# Designing a minibinder for the ribonuclease P protein

The target is the protein component of ribonuclease P, the enzyme that trims precursor tRNAs, from Actinomycetota. Its binding site is a hydrophobic patch where a helix meets a sheet, bordered by lysine-rich segments.

Target sequence: MVRFTALNKKNDFFRLKKETNCFTEKGLRVYIEKNQEKVSRLGISISSKQTTAVERNKFKRRIKEAVRGLEDKESFDIYIIGSKKNLNLKILEIQKIISSHPKLIKK

Starting three-helix binder: DDDDDDEDDPGFEAKLDKLETEIDKAEDKMDKLDGGSKEMENLLNNVIFKYHFLKRMMDNNDDLSQSERREVYREAKRTLRKLQRKLAAQ

Predicted complex (target, then binder):
């Protein structure tokens, strides 16, 4: 079952844009902020430059699968920005990148 | 807002396309540097975020007004110009 609902309201993005929320690895930009909602939210943007809609949709599905594996007691807003450079990342690679975000590795 | 009569002006989509092109040029310059400074990386990430935010808000037909859209666009342009100046000083 998907734990995440869509992240699409302007005020949610204004909260996420802080530089301290961004983690970048292998060109994938991952923004994470703790939210005060009862559910985590996910937004995905992939540059259309030199990508096809089919490629972008397949990559979005891999990202969604990667975030399903995250277990946490807190609710997060997650926004991921990708490009052509990222289309070959596998689900486990994406999950490792997301899990490496400082907001998620706190003990 | 009274400027809503210009909503059929195709210039904003062209402005975003041009913004994406300039962002890509700046990213290419950053890639040629051995990592760039942390400040330059933060500026690049910031302008990329604002670009994709604008694209998503337009695509999702949300409550972002034309004046808010223009404000975020101007912020993105200022951030990009700051990054471009730092890159040119390398």
């Amino acid at each position: 079952m998907v734990r995440f609902t869509a992240l699409n309201k302007k005020n949610d993005f204004f909260r996420l844009k802080k530089e301290t929320n961004c983690f970048t690895e292998k060109g994938l930009r991952v923004y994470i902020e703790k939210n005060q909602e009862k559910v985590s939210r996910l937004g995905i943007s992939i540059s259309s430059k030199q990508t096809t809609a089919v490629e972008r949709n397949k990559f979005k599905r891999r990202i969604k699968e990667a975030v399903r594996g995250l277990e946490d007691k807190e609710s997060f807003d997650i926004y991921i920005i990708g490009s052509k450079k990222n289309l070959n990342l596998k689900i486990l690679e994406i999950q490792k990148i997301i899990s490496s975000h400082p907001k998620l590795i706190k003990k | 807002d009274d400027d809503d009569d210009d909503e059929d002006d195709p210039g904003f989509e062209a402005k975003l396309d041009k913004l994406e092109t300039e962002i890509d040029k700046a990213e290419d310059k950053m890639d040629k540097l051995d990592g760039g400074s942390k400040e330059m990386e933060n500026l690049l990430n910031n302008v990329i975020f604002k670009y994709h935010f604008l694209k998503r808000m337009m695509d999702n037909n949300d409550d972002l007004s034309q004046s808010e859209r223009r404000e975020v666009y101007r912020e993105a342009k200022r951030t990009l110009r700051k990054l471009q100046r730092k890159l040119a000083a390398q």

Every structure and binding effect described here is computed rather than measured. Each candidate adds mutations to the incumbent, the best binder so far.

## Helix 2 and its surroundings

Problem: Binder His52 rests against target Ser45, Ser47 and Ile81, while binder Glu68 forms a salt bridge with target Lys10. Briefly, what do H52T and E68W do to binding?

Solution: They are predicted to impair it greatly, so the incumbent stays. No reliable binding mode emerges, and this candidate cannot separate the two mutations.

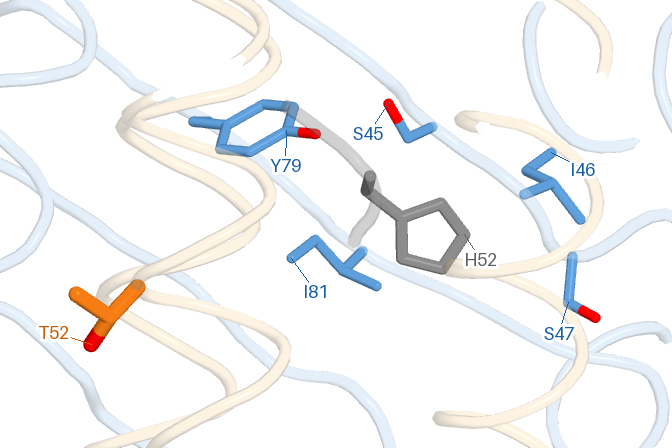
H52T (old side chain gray, new orange) is overlaid on the earlier pose beside target Ser45, Ser47 and Ile81 (blue). Only one of the repeated predictions is pictured each time, with dashes for its possible hydrogen bonds; the discussion ignores those that don't recur across predictions.

Problem: Binder Phe49 nestles among target Phe13, Leu16, Lys17, Tyr31, Tyr79 and Ile81. What's the verdict on F49M?

Solution: Unfavourable, with much weaker predicted binding. Methionine keeps these neighbours except Lys17, and binder Arg56 loses its hydrogen bond to target Ile44. A flexible chain probably fills this aromatic pocket less well than a ring.

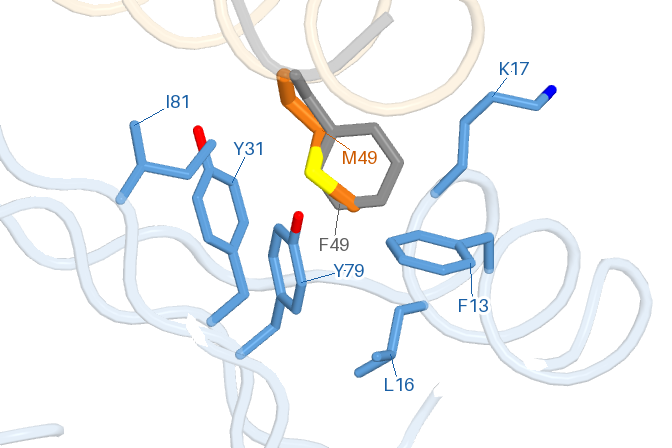
F49M is shown among target Phe13, Tyr31 and Tyr79.

Problem: Binder Phe53 lies against target Lys10, Phe13 and Phe14. Is F53M a neutral change?

Solution: Yes, predicted binding is about the same, and the incumbent stays. Methionine still covers both phenylalanines, while binder Asp63 picks up target Lys10, which may compensate for the contact lost there.

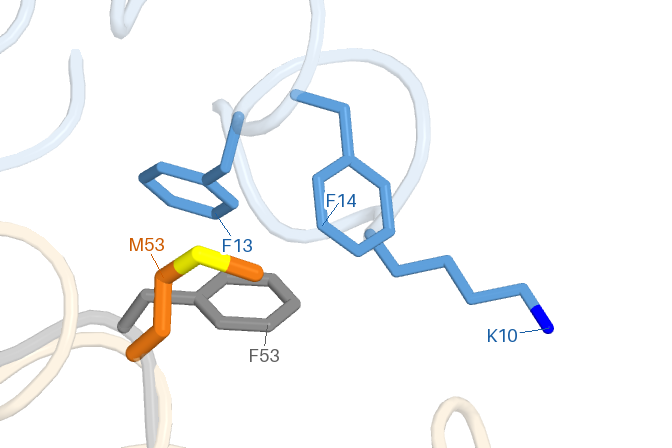
F53M is shown beside target Lys10, Phe13 and Phe14.

Problem: Binder Asn45 touches target Cys22 and hydrogen-bonds with Arg29 and Tyr31, while binder Phe49 fills the aromatic pocket. How do N45M and F49H affect binding?

Solution: They sharply impair predicted binding, leaving no dependable pose. Losing asparagine's polar group or putting a more polar ring in the pocket could be responsible.

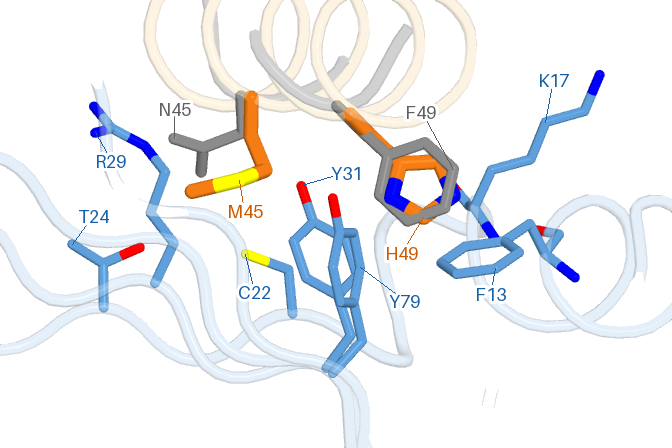
N45M and F49H are overlaid on the earlier pose near target Phe13, Arg29 and Tyr31.

Problem: Binder Glu27 pairs with target Arg29 and Lys85, binder Leu44 grazes that arginine, and binder Phe49 occupies the pocket. Binder Arg56 hydrogen-bonds to the target backbone at Leu7 and Ile44. What's the verdict on E27R, L44H, F49Y and R56K?

Solution: Strongly unfavourable for predicted binding, with the binder's placement uncertain. Reversing a charge beside basic target residues is a plausible cause, though no mutation is isolated.

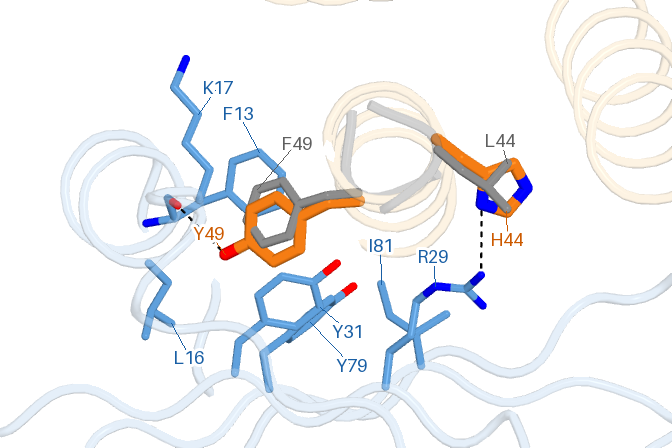
F49Y and L44H are shown near target Phe13, Arg29 and Tyr31.

Problem: Binder loop residue Asp63 brushes target Lys10, and binder Glu75, in helix 3, brushes target Lys17. Are D63I and E75R neutral?

Solution: No, they are predicted to be highly detrimental, and no convincing complex forms. Such faint contacts do not explain this, though removing acids near a basic surface might.

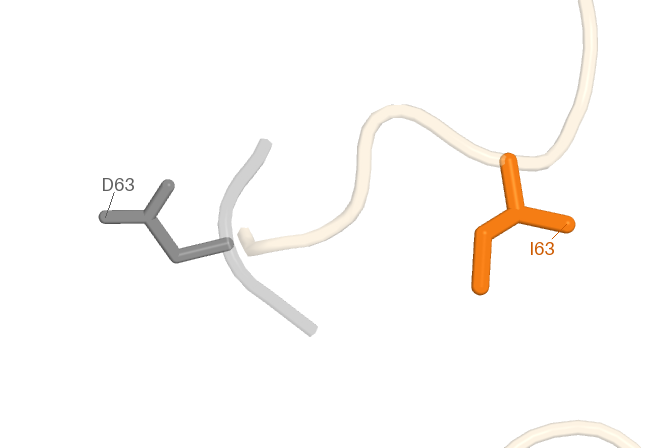
D63I is overlaid on the earlier pose, with no target residue close enough to draw.

Problem: Binder His52 meets target Ser45, Ser47 and Ile81. What does H52I alone do to binding?

Solution: It severely impairs predicted binding and yields no trustworthy pose. Isoleucine, like the earlier threonine, branches near the backbone and may fit this partly polar surface less well than a flat ring.

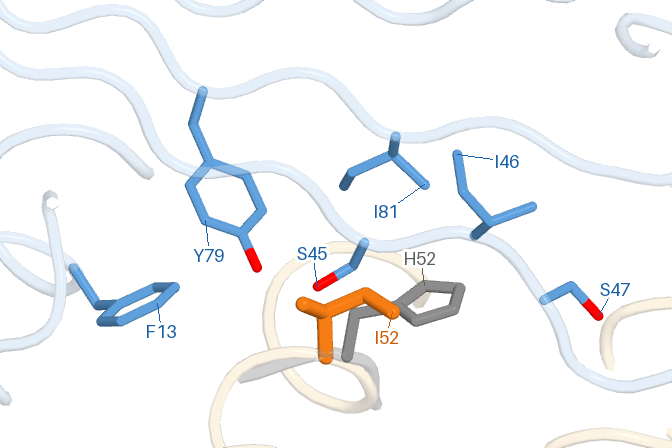
H52I is shown beside target Ser45, Ser47 and Ile81.

Problem: Binder Arg56 leans on target Phe13 and Tyr79 while bonding to the backbone of Leu7 and Ile44. What's the verdict on R56Y?

Solution: Favourable: predicted binding improves, and this candidate becomes the incumbent. Tyrosine keeps the Leu7 hydrogen bond and packs against target Leu7, Phe13, Gly43, Ile44 and Tyr79. Its ring probably fills the recess better while retaining a polar tip.

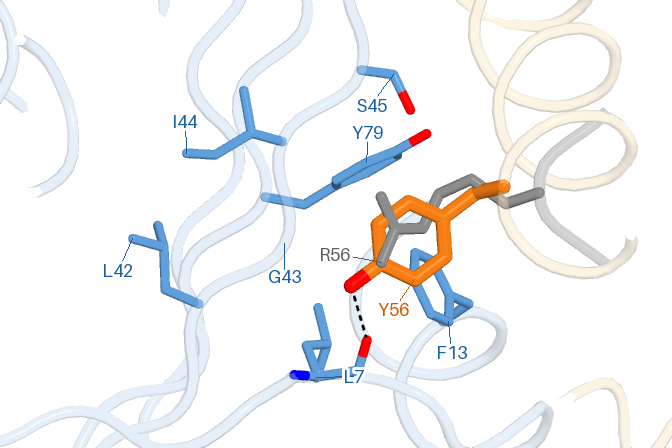
R56Y is shown among target Leu7, Phe13, Gly43 and Ile44.

## Helix 1 and the central patch

Problem: In this incumbent, binder Asp31 only skims target Lys85. Is D31P neutral?

Solution: Yes, predicted binding hardly changes, and the mutation is not kept. Proline makes no lasting target contact, suggesting that this position contributes little here.

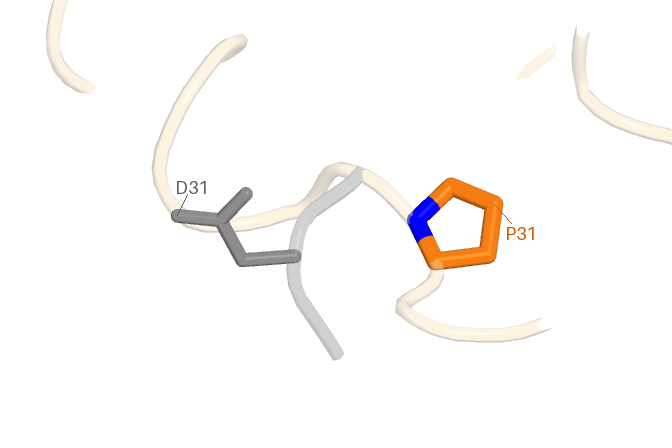
D31P is shown with the old binder overlaid on the new pose and no target residue nearby.

Problem: Binder Thr21 hydrogen-bonds to target Lys49, and binder Phe53 covers target Lys10, Phe13 and Phe14. How do T21I and F53L affect binding?

Solution: They impair predicted binding. Isoleucine loses Lys49, and leucine loses Lys10. Methionine at position 53 also lost Lys10 without penalty, so leucine's shape or the missing hydrogen bond seems a likelier cause.

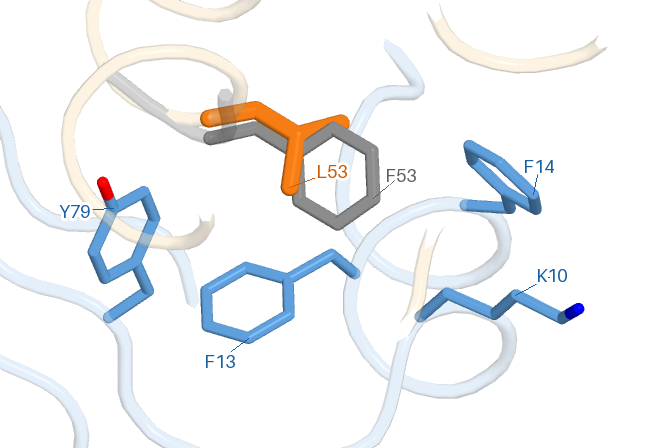
F53L is shown beside target Lys10, Phe13 and Phe14.

Problem: Binder Ile48 touches target Arg29 and Ile81. Binder His52, Phe53 and Tyr56 cover the patch around target Ser45, Phe14 and Leu7, respectively. What's the verdict on I48R, H52Y, F53M and Y56E?

Solution: Unfavourable, with far weaker predicted binding. Binder Tyr52 and Met53 still pack, but binder Arg48 crowds the like charge of target Arg29. Binder Glu56 bonds to target Ser45 while giving up most of tyrosine's packing. Repulsion and lost packing may both contribute.

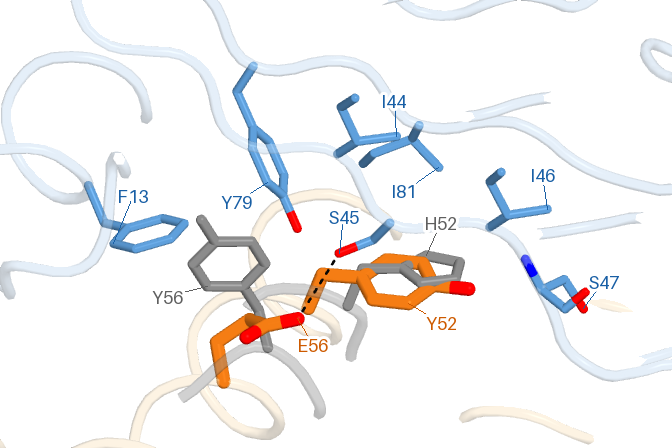
H52Y and Y56E are shown near target Phe13, Ser45 and Tyr79.

## The binder's loop

Problem: Binder Asp62 and Ser65 make no sustained target contact. Are D62G and S65D neutral?

Solution: No, they are predicted to be beneficial, and both enter the incumbent. Neither new residue holds the target, but binder Asp63 gains contact with target Lys9, while binder Thr21 loses its bond to target Lys49. The loop may settle differently, though the contacts leave the cause unclear.

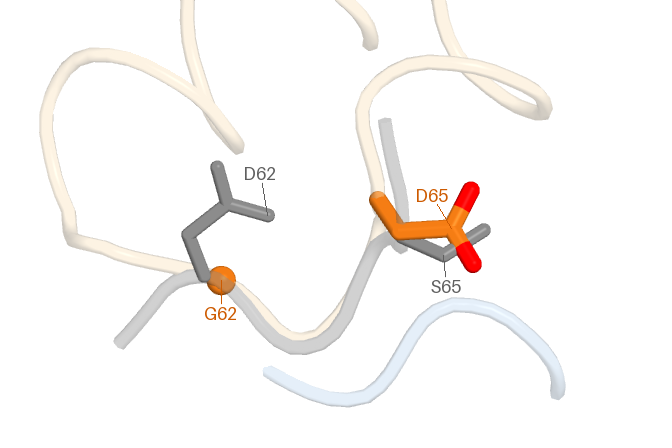
D62G and S65D are shown with no target residue close enough to draw.

## The polar rim and aromatic pocket

Problem: Binder Glu20, Asp31 and Asn42 make polar contacts with target Ser47, Lys85 and Glu19, respectively, and binder Phe49 fills the pocket. What do E20A, D31E, N42L and F49Y do to binding?

Solution: They have essentially no predicted effect, so the incumbent stays. The Ser47 and Glu19 hydrogen bonds disappear, the Lys85 salt bridge persists, and binder Tyr49 bonds to the backbone of target Phe13. Tyrosine appears tolerable here, although gains and losses may cancel.

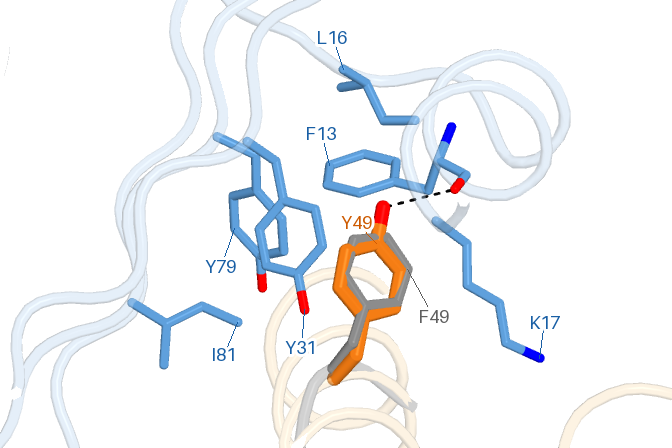
F49Y is shown among target Phe13, Lys17, Tyr31 and Tyr79.

Problem: Binder Lys25 has no regular partner on the target. What's the verdict on K25A?

Solution: Neutral. Predicted binding is about unchanged, and the mutation is not kept. Alanine also finds no partner, so this position probably lies outside the interface.

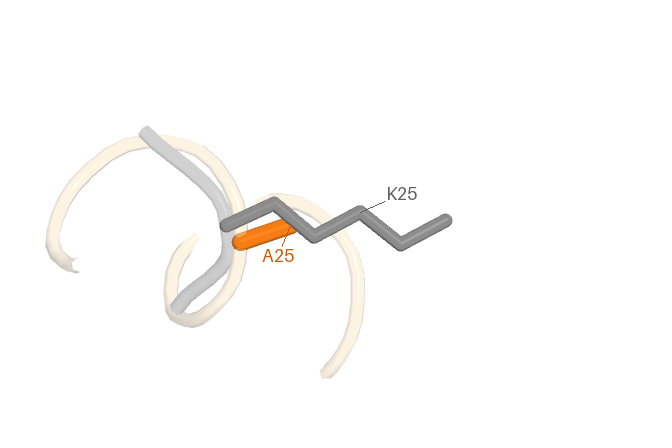
K25A is shown with no target residue nearby.

Problem: Binder Glu27 pairs with target Arg29 and Lys85, and binder Asn42 bonds to target Glu19. Binder Lys50 and Val72 lack stable target contacts. Are E27D, N42R, K50N and V72L neutral together?

Solution: No, predicted binding benefits, and all four enter the incumbent. Binder Asp27 keeps the Lys85 bridge, Arg42 only grazes target Glu19, and Leu72 remains unengaged. Binder Asn50 hydrogen-bonds to target Lys17. Elsewhere, binder Asp17 replaces Asp24 as the salt-bridge partner of target Lys49, and binder Glu20 bonds to target Ser48. This rearranged polar network may explain the gain, but no single mutation can be credited.

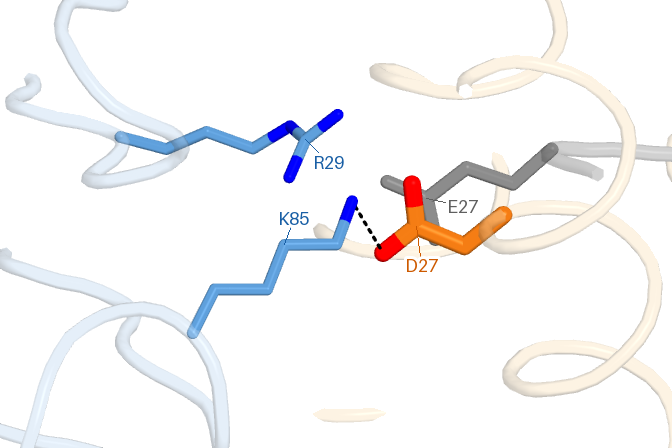
E27D is shown beside target Arg29 and Lys85.

Problem: Binder Asp17, Asp24 and Asp27 form salt bridges with target Lys49, Lys84 and Lys85, respectively, while binder Phe49 sits in the pocket. How do D17N, D24I, D27K and F49Y affect binding?

Solution: They greatly impair predicted binding, and the pose becomes unreliable. Since tyrosine was tolerated once before, stripping acids from beside these lysines is the likelier cause.

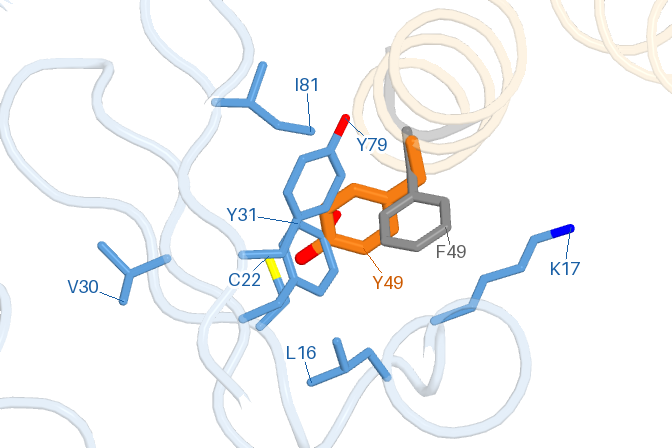
F49Y is overlaid on the earlier pose near target Leu16, Tyr31 and Tyr79.

Problem: Binder Arg42 scarcely reaches target Glu19. What's the verdict on R42K?

Solution: Neutral, with similar predicted binding, so the incumbent stays. Lysine packs against Glu19 and forms a salt bridge, but competition from water may leave this pair worth little.

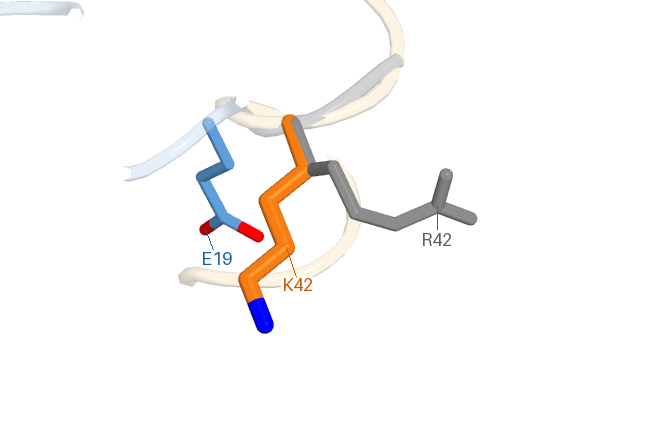
R42K is shown beside target Glu19.

## The whole interface

The best design carries E27D, N42R, K50N, R56Y, D62G, S65D and V72L. It is predicted to bind far better than the start, with a confidently modelled interface.

Final binder: DDDDDDEDDPGFEAKLDKLETEIDKADDKMDKLDGGSKEMERLLNNVIFNYHFLKYMMDNNGDLDQSERRELYREAKRTLRKLQRKLAAQ

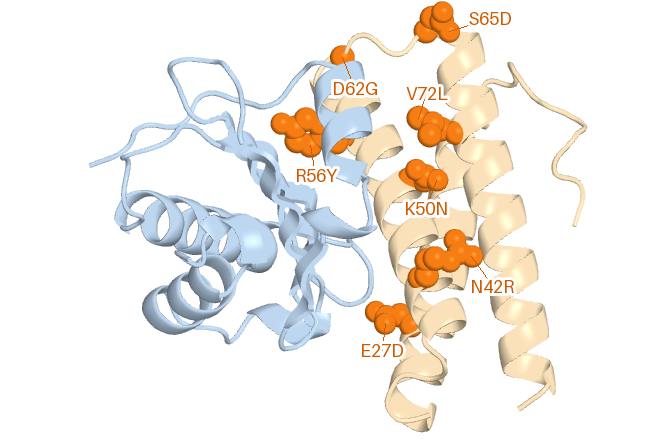
The final complex shows the target in pale blue, the binder in pale orange and mutated side chains as orange spheres.

The predictions favour a binder whose helix 2 lays rings across the central patch: Phe49 in the aromatic pocket, His52 against target Ser45 and Ile81, and Tyr56 reaching the backbone of target Leu7. Binder position 53 suits phenylalanine or methionine, with Ile48 and Met57 extending the packing and Asn45 and Asn50 supplying hydrogen bonds.

Around that core, they favour acids on helix 1, at positions such as 17, 24 and 27, facing target Lys49, Lys84 and Lys85. Binder Asp63, Glu68 and Glu75 likewise face target Lys10 and Lys17, and the loop does better with Gly62 and Asp65 together. They argue against methionine at binder position 49 and isoleucine at 52. On the less direct evidence of combined mutations, they also disfavour removing several acids or adding positive charge opposite the target's basic residues.